# A nanobody against a Nitrosomonas CheW-like domain

The target is a CheW-like domain-containing protein from Nitrosomonas.

Target sequence: MYAGWGYSLVLTAQSGQNIQKTSSTIPVLGITVNEERWLIPMRDIKEILLVPSITPVFLTQPWFLGVVNIRGIIYGVSDLNAYLNKEPVNINVKTRIFLLASYLGTGYALLAENMLGIRDLTEFTLQSDSKDQQPVVAAQYQDRQNRYWRMLNLPALMQLDSFLDVSR

Starting nanobody, numbered sequentially along the chain: QVQLQESGGGLVQAGGSLRLSCAASGRINSNYIFAWFRQTPGKEREFVAAIGLRGGTTLYADSVKGRLTISRGNAKNTVSLQMNVLKPDDTAVYYCAAEDALGADDFDYWGQGTQVTVSS

Modelled complex:
């Protein structure tokens, strides 16, 4: 419901109306998940960091890697690949965690395989008929090179009990 | 355009310590990550440690945890690698490298390297 509202606003901004068009400022971050291309609205991201040492927590789901302390705030780190039943991310110097913006919930972080840079969503073409039915996919886009991208729906993810309840 | 210059290499006895430094110049922003790599002849470069300028988060290779410490240097845009309890296996050319944390490319900028030699 909330994600649908946000999706609607993004489409309105892209459809070339007056005020949103003049900004040319719908910044999104490209990442990979299971080697597939995803976009995340920059407003959903608080911070992007190297993966620090993660402290495991017993009796939690395999995709919940544990906790980290970032400047005094404890963040739970989840492997989005593993949560989606894909191969777990191999942590290396190219791996990042991104801290979710506070309005989505305090103390949540996700693991991303690779960064693909900041992009402007107005340069993408919305695909009106996506075959991807996952609730964490807000929309599907094509870039100017005809590559397909999925928009990550973080508000929807943060409504899922299967994600929020890390216990096993 | 970013240029990196390593310093602090040299010869040290096993069990000793060295402190490497990397000075960066050019267009650097707070999203940059600095790393140390090392290479012995005939082998691929091996990741050693990294530090993000934003937030100061660090990452270490398992082989160096507890012995090597990466930190920001006192001078602007400098990074240090404190190397303690050195072993002959640590002998290598150490390279400083940098990349934009948000970008798609692997480490774009590399220093010329500094030799570290650990004698028995």
């Amino acid at each position: 419901m909330y994600a649908g509202w946000g999706y609607s606003l993004v489409l309105t901004a892209q459809s070339g109306q007056n005020i949103q068009k003049t900004s040319s400022t719908i910044p999104v971050l490209g990442i990979t998940v299971n080697e597939e291309r995803w976009l995340i609205p920059m407003r959903d991201i608080k911070e992007i960091l190297l993966v620090p040492s993660i402290t495991p927590v017993f009796l939690t789901q395999p995709w919940f890697l544990g906790v980290v302390n970032i400047r005094g705030i404890i963040y739970g780190v989840s492997d989005l690949n593993a949560y989606l039943n894909k191969e777990p991310v191999n942590i290396n110097v190219k791996t990042r965690i991104f801290l979710l913006a506070s309005y989505l919930g305090t103390g949540y972080a996700l693991l991303a395989e690779n960064m693909l840079g900041i992009r402007d969503l107005t340069e993408f073409t919305l695909q009106s008929d996506s075959k991807d039915q996952q609730p964490v996919v807000a929309a599907q886009y094509q870039d100017r090179q005809n590559r397909y991208w999925r928009m990550l729906n973080l508000p929807a993810l943060m409504q899922l009990d299967s994600f929020l309840d890390v216990s096993r | 355009q970013v240029q990196l210059q390593e310093s602090g290499g040299g010869l040290v006895q096993a069990g000793g310590s060295l402190r490497l430094s990397c000075a960066a110049s050019g267009r650097i922003n707070s999203n940059y990550i600095f790393a140390w790599f090392r290479q012995t002849p005939g082998k691929e470069r091996e990741f050693v440690a990294a530090i993000g300028l934003r937030g100061g988060t660090t990452l270490y290779a398992d082989s160096v945890k507890g012995r090597l410490t990466i930190s920001r240097g006192n001078a602007k845009n400098t990074v240090s690698l404190q190397m303690n309890v050195l072993k002959p296996d640590d002998t290598a050319v150490y390279y400083c490298a940098a990349e934009d944390a948000l970008g798609a490319d692997d480490f774009d900028y590399w220093g010329q390297g500094t030799q570290v030699t650990v004698s028995s």

Every structure and binding outcome here is computed, not measured.

## CDR2 and its flank

The first mutant carries L59I, which is predicted to decrease affinity sharply. In the baseline, our best design at any given point, binder L59 packs against target V93. With isoleucine, the complex has no reliable pose. Moving the branch closer to the backbone may spoil the fit against that valine, but there are no dependable new contacts to check.

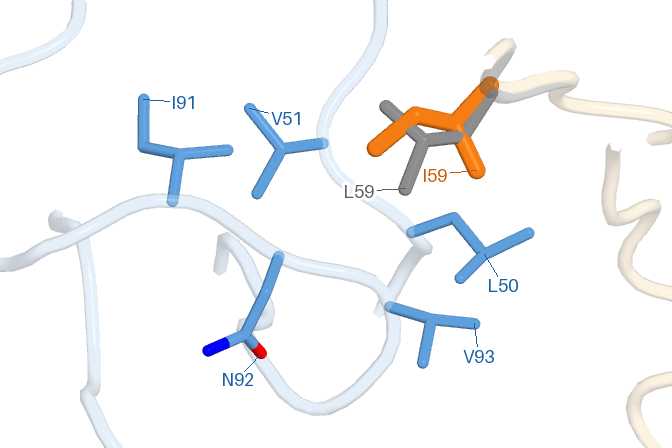
L59I laid onto the earlier pose near target L50, N92 and V93, with the old side chain gray, the new one orange and target residues blue. Dashes in these pictures mark polar contacts in a single prediction; the discussion ignores those that don't recur across predictions.

T57S leaves predicted affinity diminished relative to the baseline. Binder T57 rests on target L50 and P52, whereas the serine mutant's placement is uncertain. Serine keeps the hydroxyl and drops the methyl, which may be useful packing in this setting.

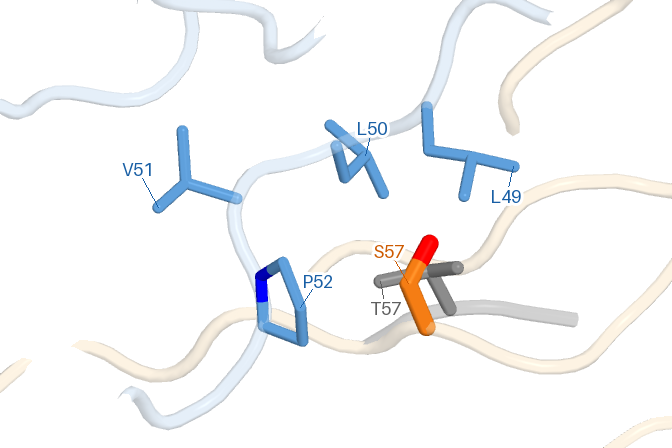
T57S beside target L49, L50, V51 and P52.

Computed affinity after A50V stands far below the baseline's. Binder A50 only grazes target L50 and V93, and the valine mutant cannot be placed with confidence. I suspect there is too little room for two more methyl groups.

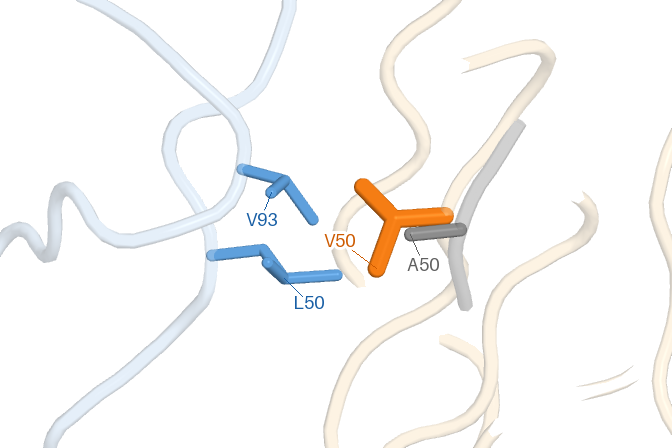
A50V laid onto the earlier pose, with target L50 and V93.

## CDR3 at the target's V93 loop

Binding after F107M is predicted to be much weaker. Binder F107 lies against target V93, as do binder L59 and framework F47. Methionine gives no convincing pose. It is still hydrophobic, but a flexible chain is probably a poor substitute for a broad, rigid ring.

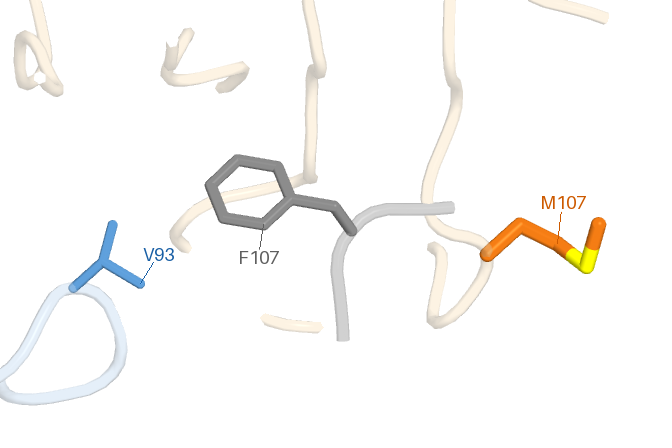
F107M laid onto the earlier pose, with target V93.

With F107Q, predicted affinity also falls steeply, and the pose is again uncertain. Glutamine removes the ring and brings a polar amide to a site facing target V93, which has no side-chain hydrogen bond to offer it.

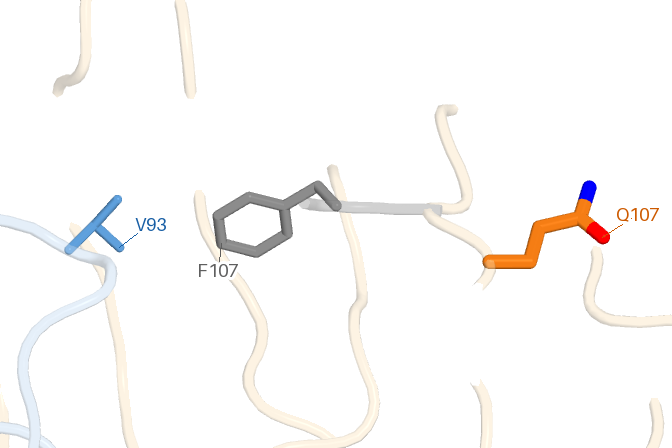
F107Q laid onto the earlier pose, with target V93.

## The tip of CDR2

The G55V replacement is predicted to increase affinity. Binder G55 only brushes target E47, L49 and R71, while valine packs against L49. Next door, binder R54 gains a salt bridge to target E47. Covering a strand leucine and pairing those charges could both contribute. This mutant becomes the baseline.

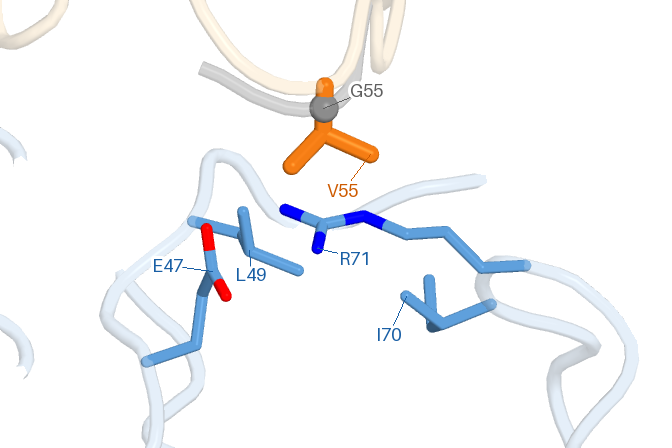
G55V with the old binder laid onto the new pose, near target E47, L49, I70 and R71.

## Around CDR3 and CDR1

D105G retains roughly the baseline's predicted affinity. Binder D105 makes a backbone hydrogen bond to target K94, whereas glycine just skims K94 and M115. Elsewhere, binder I33 gains packing on target R96, and binder L102 loses its main-chain hydrogen bond with target G117. These changes may offset one another. The baseline keeps aspartate.

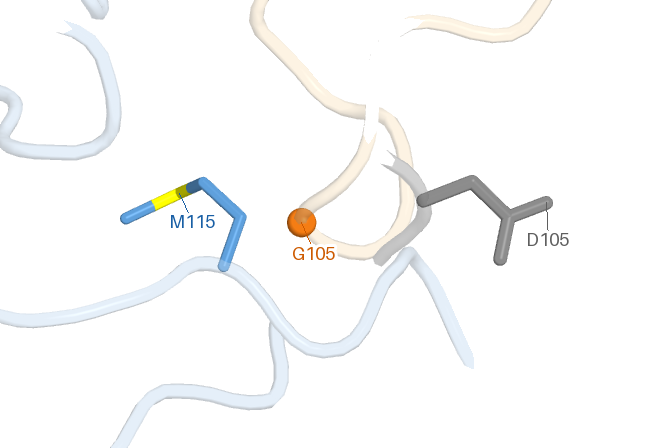
D105G near target M115.

Computed affinity after S30A stands about level with the baseline's. Neither serine nor alanine at this CDR1 position touches the target consistently, so losing the hydroxyl presumably costs little. The replacement is not carried forward.

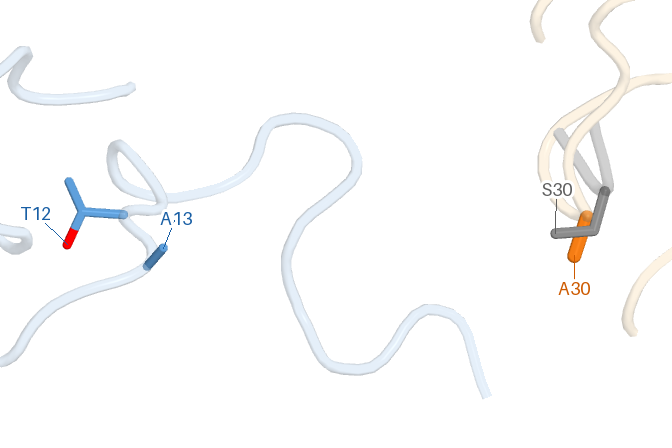
S30A with target T12 and A13.

## CDR2 along the E47 to L50 strand

Binding after G52T is predicted to be far weaker. Binder G52 sits in glancing contact with target L50, and threonine leaves no trustworthy pose. A branched side chain may crowd the strand, or the loop may need a backbone conformation that favors glycine.

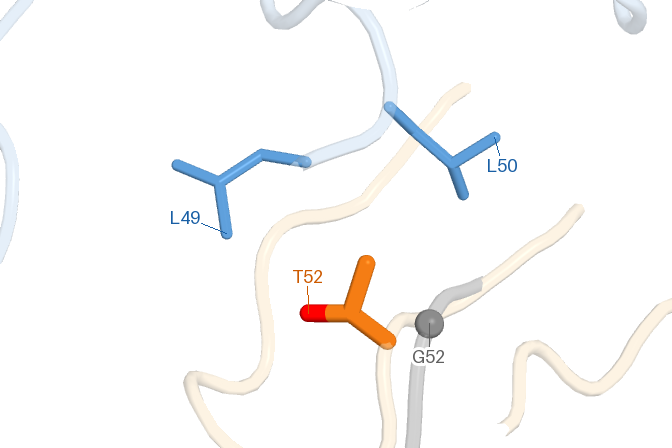
G52T beside target L49 and L50.

With R54F, predicted affinity falls. Binder R54 both packs on target E47 and forms a salt bridge with it, while phenylalanine makes only marginal contact with E47 and R71. The ring cannot pair with the carboxylate and seems to find no compensating packing, so arginine stays.

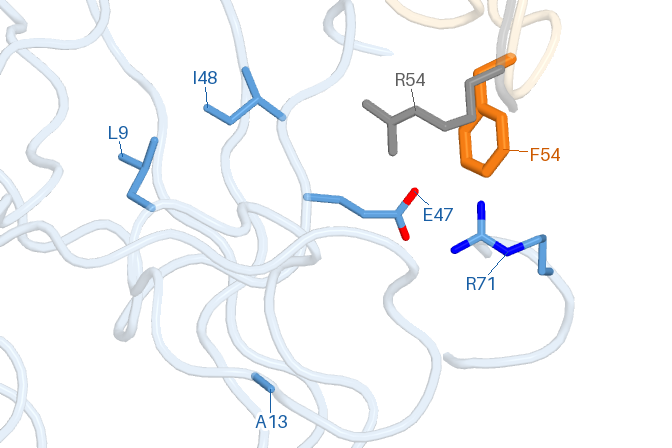
R54F with target L9, A13, E47, I48 and R71.

The I51F replacement increases computed affinity. Old and new residues alike only graze target L50, and the differences lie elsewhere. Binder T57 trades its packing on L50 for a hydrogen bond to that residue's backbone, binder R54 now packs on target L49, and binder I33 packs on target R96. Binder L102 loses its main-chain bond with target G117. My reading is that the ring acts indirectly, adjusting how CDR2 sits on the strand. The baseline now carries G55V and I51F.

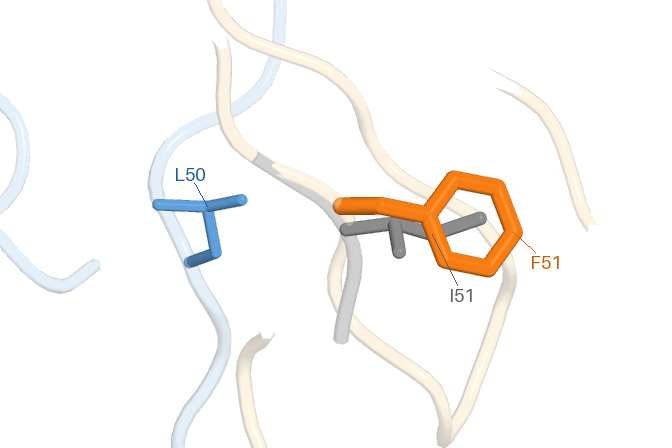
I51F near target L50.

## Across CDR3

F107L leaves predicted affinity greatly diminished. Where phenylalanine packs on target V93, leucine makes no lasting contact with the target. Binder T57 loses its hydrogen bond to the target L50 backbone, and binder L59 leaves target N92. Both now pack on L50, and the bond between binder L102 and target G117 returns, evidently without making up the loss. Taken with methionine and glutamine, this suggests that the site needs the ring's size and shape, beyond hydrophobicity alone.

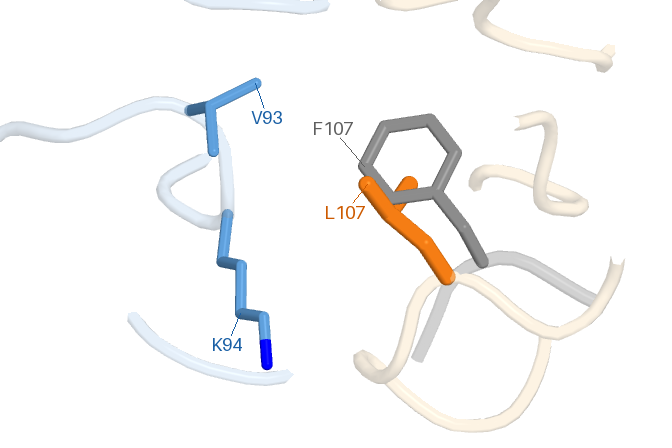
F107L with target V93 and K94.

Predicted affinity after L102K stands roughly level with the baseline's. Binder L102 packs on target I48 and I118, and so does lysine. Its methylene chain can probably stand in for leucine while the charged tip stays solvated. The baseline keeps leucine.

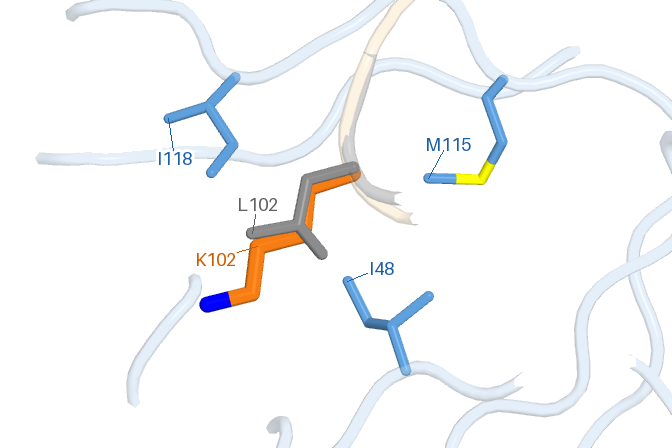
L102K with target I48, M115 and I118.

Binding after D105S is predicted to be about the same. The backbone hydrogen bond between binder D105 and target K94 disappears, and serine has no persistent contact, but neighboring binder D106 gains packing on K94. As with glycine, the aspartate looks dispensable, though the replacement is not kept.

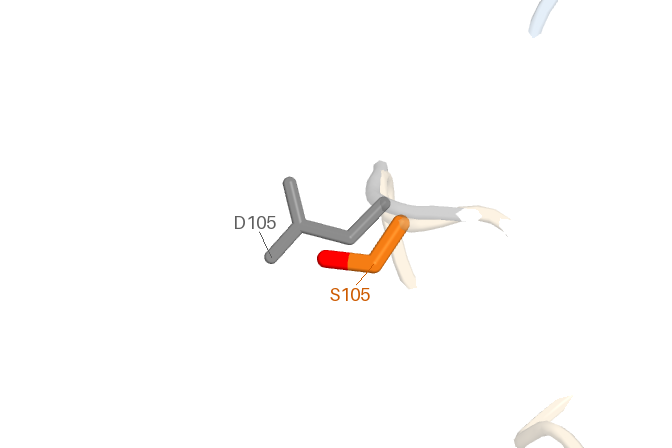
D105S, with no target residue close enough to be drawn.

## CDR2 beside target L50 and P52

With T57S, now made alongside G55V and I51F, predicted affinity rises. Serine keeps both of threonine's contacts, the hydrogen bond to the target L50 backbone and the packing on target P52, while binder V55 gains packing on target I70.

This same replacement lowered predicted affinity in the starting design, where threonine packed on L50. Since I51F, that contact has been a hydrogen bond, so the methyl may no longer be needed, and removing it may let the loop settle toward I70. The mutants do not establish which earlier replacement makes serine favorable. T57S is carried forward.

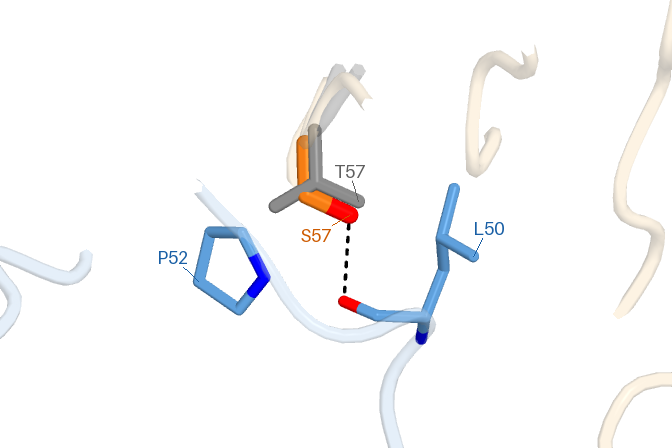
T57S beside target L50 and P52.

## The whole interface

The best design combines I51F, G55V and T57S, all in CDR2. It has a confidently modelled interface and is predicted to bind far better than the starting nanobody.

Final sequence: QVQLQESGGGLVQAGGSLRLSCAASGRINSNYIFAWFRQTPGKEREFVAAFGLRVGSTLYADSVKGRLTISRGNAKNTVSLQMNVLKPDDTAVYYCAAEDALGADDFDYWGQGTQVTVSS

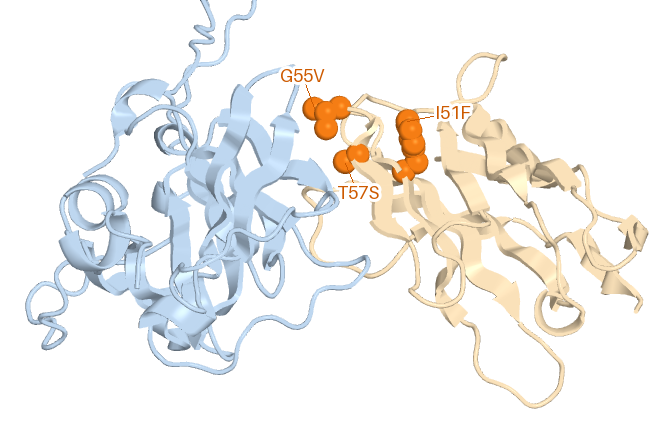
The final complex, with the target pale blue, the binder pale orange and the side chains that differ from the start as orange spheres.

## What this target wants

The predictions favor close hydrophobic cover of target V93, supplied by binder F47, L59 and F107. Position 107 wants its aromatic ring, since methionine, glutamine and leucine all bring large predicted losses. Position 59 strongly prefers leucine to isoleucine.

Along the target's E47 to L50 strand, they favor a positive charge at binder 54 to pair with E47, and valine at 55 to cover L49 and I70. Phenylalanine at 51 appears to help indirectly. Position 57 suits a small hydroxyl-bearing residue, with serine preferred only once F51 and V55 are in place. Binder 50 and 52 are best left small, avoiding branched replacements.

In the final model, binder E99 pairs with target K94 and R96, A101 makes a backbone hydrogen bond to R96, I33 packs on L50 and R96, and A104 packs on L116, though none of these binder positions is tested by replacement. Binder 102 can meet target I48 and I118 with either leucine or lysine, and positions 30 and 105 tolerate the small residues tried. The changes to avoid are those that disturb the packing around V93, crowd CDR2 against L50 or remove the charge facing E47.